Reshaping an antibody against phosphonoacetate hydrolase

The target, from bacterial phosphonoacetate hydrolase: MTDDVTKDSNGNILADGDSVTLIKDLKVKGSGGVTLKRGTLVKNIRLTGDTDEIEANVDKVRGLVLRTEFVKKA

The starting antibody Fv: VH: EVQLVESGGGLMRPGGSLKLSCAASGFTFSDYSMSWVRQTPEKRLEWVAYITAKLMVGYYADTEKGRFTISRDNAKNTLYLQLSSLKIEDTAMYYCVRGILAGHKNTYWGQGTSVTVSS VL: DIKMTQSPSSMYASLGERVTFTCKASQDVQNLVSWFQQRPGKSPKTLIYRASKLEDGVPSRFSGSGSGQDYSLTISSLEYEDMGVYFCLQSYGQQGTFGGGTKLELK

Folding the sequences together gives this model.
């Protein structure tokens, strides 16, 4: 069961370079307690070996790791 | 088959520096985020640092206050933790861990390397 | 700043018993909770990720549940190899906080 494909919260397939939006607010520690609001556009995502996560730079937050259940494809 | 082997621990005085290494095998190292977690003599587990897989950005626990640096060399399948300005409270077993934060699937722990800081 | 409270610090159980460990977070952690087992003299091993999902290779007698602030790990029928200390971890907000652990001992 390791052949899963990385999918957003709605089941849409994600790929490197895609854009997603947050479906809920996300608090990120280490950036002065920044909260990324629902609807924030996240561009140029990177997939990892974990199909439940993606990486991206979002505004001033570098290297943010997001759970795919918290995003939807833009 | 996934293996994480830490090394570089030792006995240090306060104020010293030490660089820990973690040799990874059995998986595509560059695809996975990596963490350092330590276990104190009181057996408490404390997350120390985390480095992302693709963008290679480090995150650190507040308790280290800029004294530690996490890095990785994907060509050598090796994770590093540079410890500086060591304090007695940094005494712990230091574990290399694959993908512990953000609810990662398929996390693995190494065997640990011991760091003792004493006067 | 998020605290994970595990209680009790130790418990005793007999082989074949159902055993439940609990953790309470100081705030909602959005199911970003993992559970770990540490057998005597060994490094920790991950059992459960994202509150309820079983890691590969972990026996099906282990299960996780919970939401919000309250999380549980259950062993449906205790086996001898299950002796050790169990830790929870929250990882909301790109930082992690472990609970203090619960030691499981055989009666």
């Amino acid at each position: 069961m390791t052949d899963d494909v990385t999918k957003d919260s709605n089941g849409n397939i994600l790929a490197d370079g895609d854009s997603v939006t947050l479906i809920k607010d996300l608090k990120v520690k280490g950036s002065g307690g920044v909260t990324l609001k629902r609807g924030t556009l996240v561009k140029n995502i990177r997939l990892t070996g974990d199909t439940d996560e993606i990486e991206a730079n979002v505004d001033k937050v570098r290297g943010l790791v997001l759970r795919t259940e918290f995003v939807k494809k833009a | 088959e996934v293996q994480l082997v830490e090394s570089g621990g030792g006995l240090m005085r306060p104020g010293g520096s030490l660089k820990l290494s973690c040799a990874a095998s059995g998986f595509t190292f560059s695809d996975y985020s990596m963490s350092w977690v330590r276990q104190t003599p009181e057996k408490r587990l404390e997350w120390v640092a985390y480095i992302t897989a693709k963008l290679m950005v480090g995150y650190y626990a507040d308790t280290e206050k800029g004294r530690f640096t996490i890095s990785r060399d994907n060509a050598k399948n090796t994770l590093y933790l540079q410890l500086s300005s060591l304090k007695i409270e940094d005494t712990a077993m230091y574990y290399c861990v694959r993908g512990i934060l953000a609810g990662h699937k398929n996390t693995y722990w190494g065997q640990g390397t011991s760091v003792t800081v004493s006067s | 700043d998020i605290k994970m409270t595990q209680s009790p610090s130790s418990m005793y159980a007999s082989l074949g018993e159902r055993v439940t460990f609990t953790c309470k977070a100081s705030q909602d952690v959005q199911n970003l909770v993992s559970w770990f087992q540490q057998r005597p003299g060994k490094s920790p091993k991950t059992l459960i990720y994202r509150a309820s999902k079983l890691e590969d290779g972990v026996p099906s007698r282990f299960s996780g549940s919970g939401s919000g602030q309250d999380y549980s790990l259950t062993i449906s029928s205790l086996e001898y190899e299950d002796m050790g200390v169990y830790f929870c971890l929250q990882s909301y907000g790109q930082q992690g906080t472990f609970g203090g652990g619960t030691k499981l001992e055989l009666k």

The site spans target strands and loops, with the hydrophobic L64 and V65 amid charged residues such as K24, K29, R46, E53, E55 and R67. CDR-H2 lies along R46, E55 and G63, CDR-H1 meets G49, and CDR-L3 reaches K27 and K29.

All structures and effects on binding here are computed, not measured. Numbering is sequential along each chain, and residues without a VH or VL label belong to the target. Each mutant is compared with the parent sequence, the best design up to that point.

1. VH S33I replaces a CDR-H1 serine that has no stable contact with the target. The mutation is predicted to boost binding and enters the parent sequence. The isoleucine rests against E53 and V65, probably filling space that serine leaves empty.

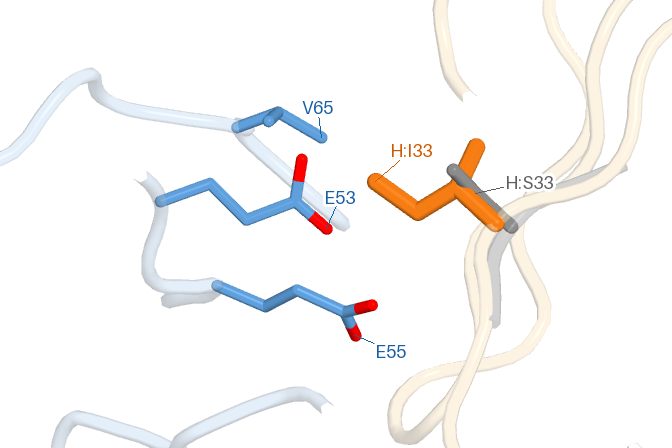
VH S33I with target E53, E55 and V65, showing the old side chain in gray, the new one in orange and target residues in blue. Here and below, any dashes link polar atoms that lie close in one sampled model; some don't hold up in repeat predictions, and the text doesn't count them.

2. VH Y50G/L55E and VL Q95M change residues that touch, respectively, V65, the E55/A56/G63 patch and K29. Predicted binding falls sharply, and no reliable pose emerges. Losing an aromatic ring and putting an acid beside target E55 are both plausible causes.

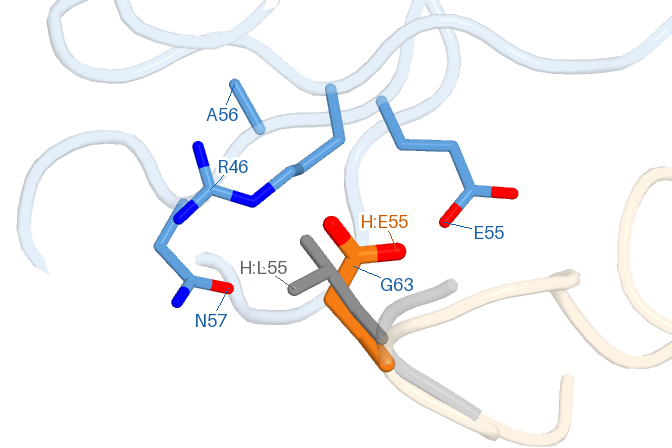
VH L55E overlaid on the parent pose, near target R46, E55, A56 and G63.

3. VH G103Y puts a ring on a CDR-H3 glycine that only grazes R67. This is predicted to diminish binding greatly. The pose shifts, the tyrosine lands on K29, and VH Y32 and VH I100 lose G49 and V65. The original arrangement may have no room for so large a side chain.

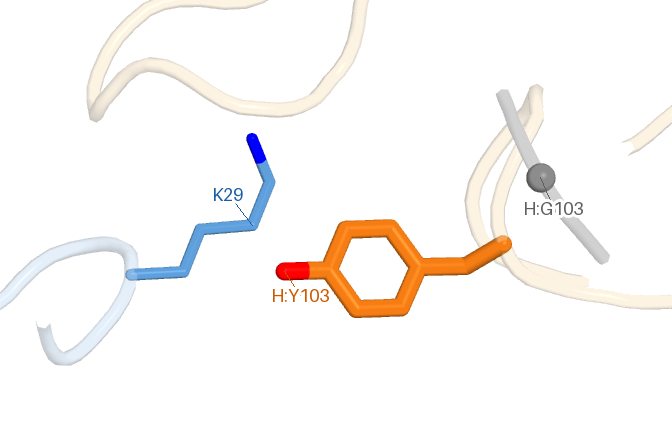
VH G103Y near target K29, with the parent overlaid on the mutant's pose.

4. VH Y59I removes a tyrosine that hydrogen-bonds to the R62 backbone and leans on G63. Predicted binding holds steady, so the parent sequence stays. Isoleucine still touches G63, and a new bond from VH Y50 to the G63 backbone may offset the lost one.

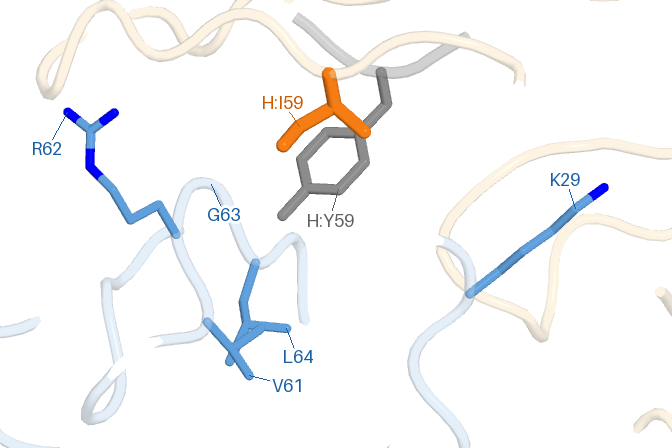
VH Y59I beside target R62, G63 and L64.

5. VH H104Q/K105Y and VL R50Q alter a histidine hydrogen-bonded to D50, E53 and R67, a lysine that brushes D50 and D52, and an arginine paired with E69 but close to R67. A steep drop in binding is predicted, with no dependable pose. Removing two positive charges and the histidine's bonds may poorly suit this acidic stretch, though their roles cannot be separated.

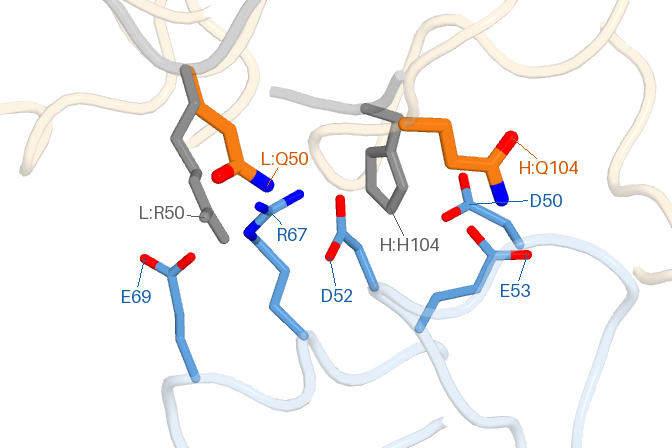
VH H104Q and VL R50Q overlaid on the parent pose, near target D50, E53, R67 and E69.

6. VH D31N/Y32H/Y59A and VL R50K change two residues on G49, the tyrosine at R62 and G63, and the arginine paired with E69. The mutant is predicted to bind about as well as the parent and is set aside. VH N31 keeps the backbone bond to G49, VH H32 still lies against it, and VL K50 preserves the salt bridge. VH A59 loses contact, again suggesting that its tyrosine is dispensable.

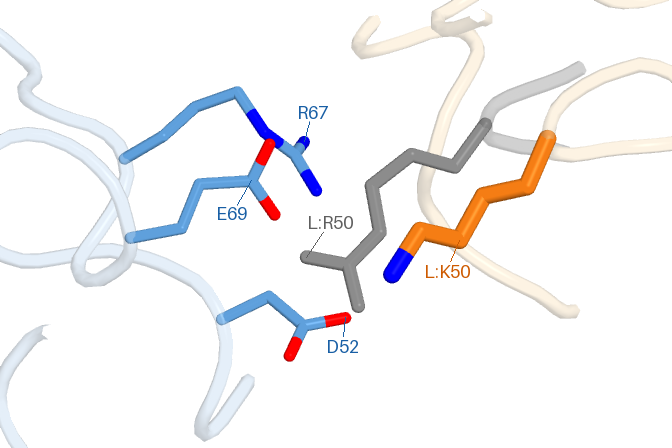
VL R50K with target D52, R67 and E69.

7. VH Y50W enlarges a CDR-H2 ring that sits on V65. The predicted result is much weaker binding. Tryptophan still touches V65, while VH I100 loses it and VH I33 loses E53. The larger ring may crowd its neighbours, but the contacts do not fully explain the drop.

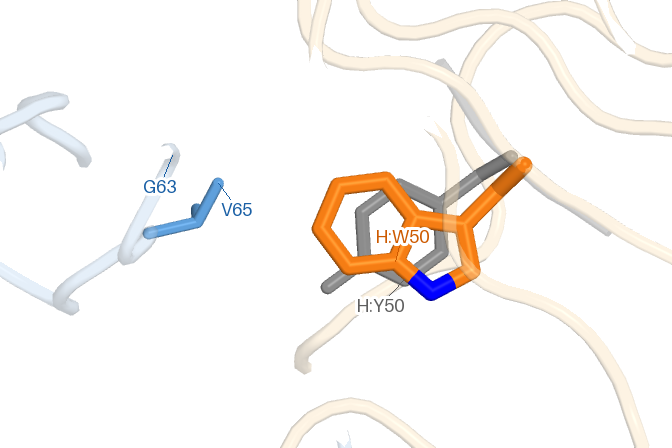
VH Y50W next to target G63 and V65.

8. VH L55F and VL Q30E/R50V/G93D change the leucine on E55, A56 and G63, a glutamine bonded to K24, the arginine between R67 and E69, and a glycine that skims K27. Together they are predicted to boost binding, and all four are carried forward. VH F55 extends to R46 and N57, VL E30 forms a salt bridge with K24, and VL D93 rests on K29. VL V50 gives up the E69 salt bridge but removes a positive charge near R67. Broader packing and better charge matching may both contribute.

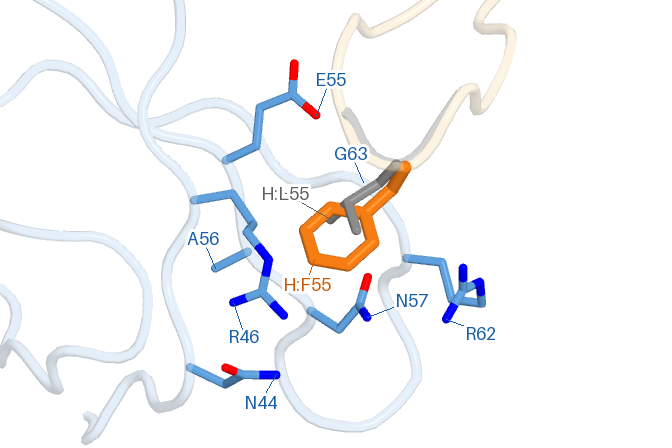
VH L55F among target R46, E55, A56, N57 and G63.

9. VH I100L swaps a CDR-H3 isoleucine that now has no lasting target contact. Predicted binding is essentially unchanged, and the parent sequence stands. Leucine reaches V65, apparently adding little.

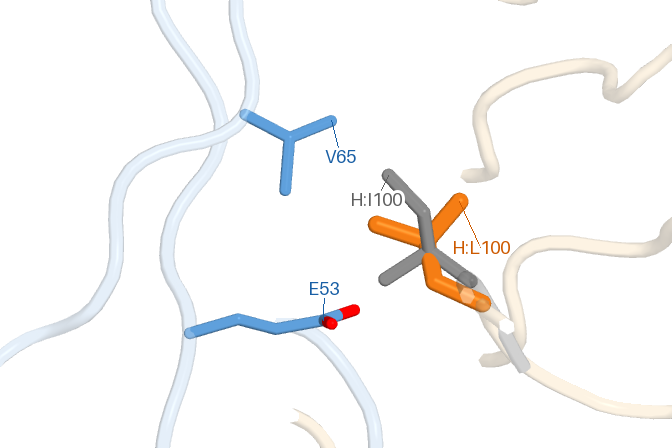
VH I100L near target E53 and V65.

10. VH T52N/V57Y and VL D93Q replace residues lying on E55, on R62 and G63, and on K29. The prediction is a draw, so none is kept. VH N52 bonds to the G63 backbone, VH Y57 covers the same residues as valine, and VL Q93 makes a backbone bond with K29. VH I33 and VH K54 lose some packing, which may cancel these gains.

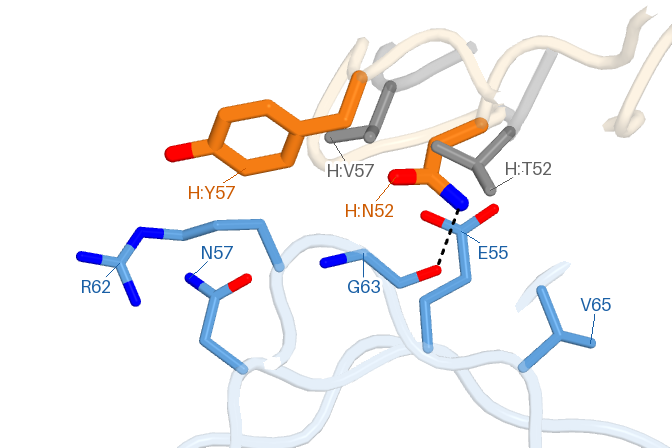
VH T52N/V57Y with target E55, R62, G63 and V65.

11. VH F55D exchanges the ring spread across R46, E55, A56, N57 and G63 for a short acid. This is predicted to diminish binding. Aspartate forms a salt bridge with R46, but sits near the like-charged E55 and loses both the packing and a backbone bond to E55. Hydrophobic coverage seems to be worth more here than an ion pair.

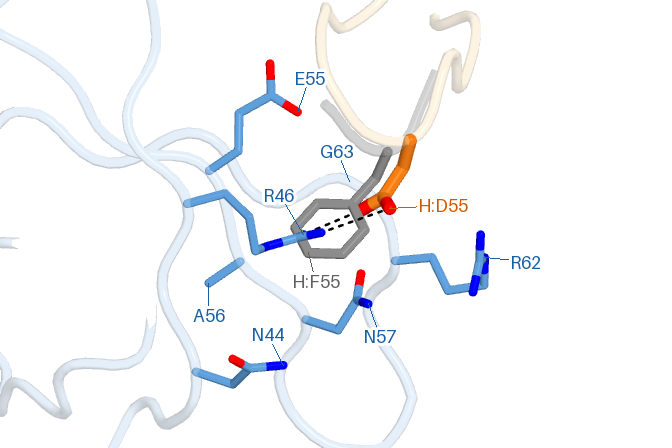
VH F55D facing target R46, E55, A56 and N57.

12. VH Y32R/T52S and VL V50M change the tyrosine on G49, the threonine on E55 and a valine that hardly reaches R67 or E69. Binding is predicted to weaken. VH R32 adds a salt bridge to D50 and VL M50 packs against R67 and E69, while VH S52 makes only glancing contact. Lost threonine packing could be responsible, but the cause is not isolated.

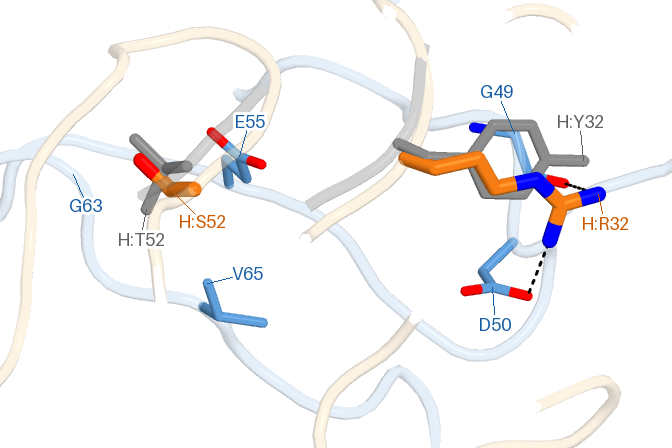
VH Y32R/T52S with target G49, D50, E55 and V65.

13. VH K54D/G103D/H104Q and VL Q94Y alter a lysine against R46, L47 and E55, a glycine whose backbone bonds to R67, the histidine bonded to E53, and a glutamine bonded to the V65 backbone. The combination is predicted to diminish binding severely, and its pose is uncertain. Adding acids near an acidic surface while disturbing several hydrogen bonds may be too much.

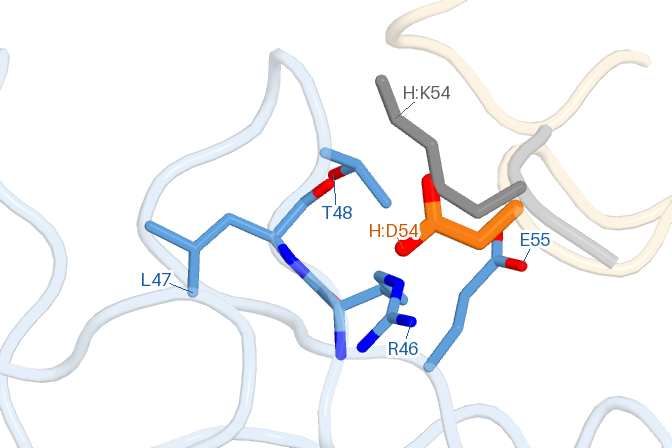
VH K54D overlaid on the parent pose, near target R46, L47, T48 and E55.

14. VL Q95E places an acid where glutamine touches K29. No real change in binding is predicted, and the mutation is dropped. Glutamate touches K29 too but forms no salt bridge, which may explain why the opposite charge brings no benefit.

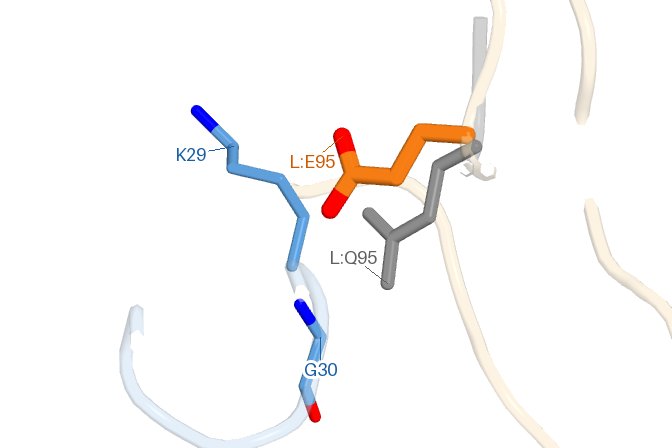
VL Q95E beside target K29 and G30.

15. VH K54Y/Y59T/I100L changes the lysine on R46, L47 and E55, the tyrosine contacting G30 and the R62 backbone, and the isoleucine with no steady partner. Predicted binding improves, making this the parent sequence. VH Y54 lies against R46 and keeps the backbone bond to E55, perhaps suiting the arginine better than another positive charge does. VH T59 and VH L100 make little or no contact, while VH Y50 gains V65 and a bond to the G63 backbone. VH I100L alone was neutral, which points toward the other two mutations without separating them.

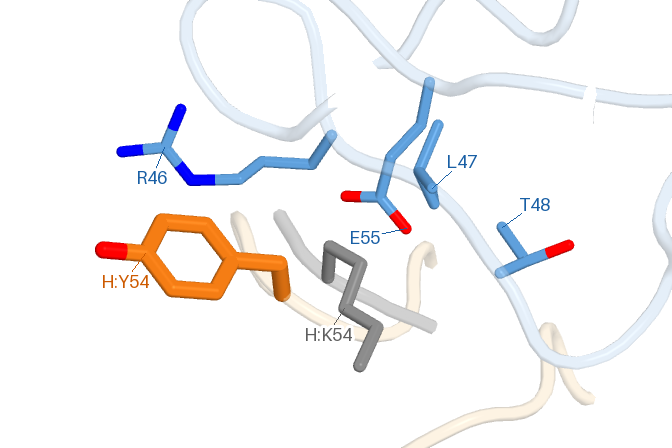
VH K54Y with target R46, L47, T48 and E55.

16. VH Y32L/Y54E/A102D replaces the rings on G49 and R46, plus an alanine that touches V65 and bonds to R67 through its backbone. A large loss of binding is predicted, without a trustworthy pose, and the parent is retained. Losing both rings could be costly, as could forcing a charge against V65.

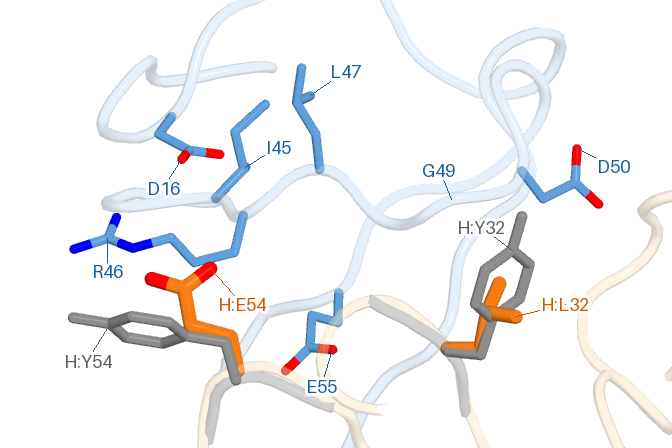
VH Y32L/Y54E overlaid on the parent pose, near target R46, G49, D50 and E55.

The best design is mutant 15, which carries VH S33I/K54Y/L55F/Y59T/I100L and VL Q30E/R50V/G93D. Its interface is modelled with confidence, and it is predicted to bind far better than the starting antibody.

Its sequence: VH: EVQLVESGGGLMRPGGSLKLSCAASGFTFSDYIMSWVRQTPEKRLEWVAYITAYFMVGTYADTEKGRFTISRDNAKNTLYLQLSSLKIEDTAMYYCVRGLLAGHKNTYWGQGTSVTVSS VL: DIKMTQSPSSMYASLGERVTFTCKASQDVENLVSWFQQRPGKSPKTLIYVASKLEDGVPSRFSGSGSGQDYSLTISSLEYEDMGVYFCLQSYDQQGTFGGGTKLELK

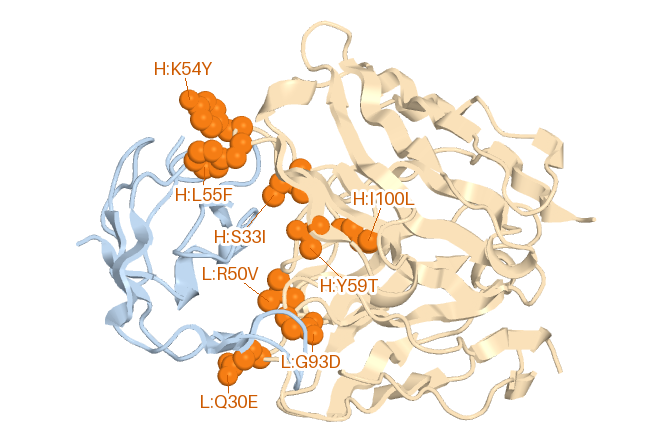
The final complex, with the target in pale blue, the antibody in pale orange and mutated side chains as orange spheres.

The predictions favor hydrophobic packing around target V65, with isoleucine at VH 33 and tyrosine at VH 50. They also favor aromatic rings at VH 54 and 55, which cover R46 while their backbones bond to E55. In CDR-H3, the best design keeps the small VH A102 and VH G103 against R67, and VH H104 bonded to E53. On the light chain, VL E30 and VL D93 meet K24 and K29, and VL Q94 bonds to the V65 backbone. Support for VH Y54 and the light-chain acids comes from combined mutations.

VH 59 and VL 95 tolerate the substitutions seen in otherwise successful or neutral mutants, and VH 100 accepts either isoleucine or leucine. The predictions argue against tryptophan at VH 50, a bulky ring at VH 103 and an acid at VH 55. More tentatively, they disfavor acids at VH 54, 102 and 103, and the loss of VH H104. A new salt bridge is not enough by itself, especially when it comes at the expense of packing.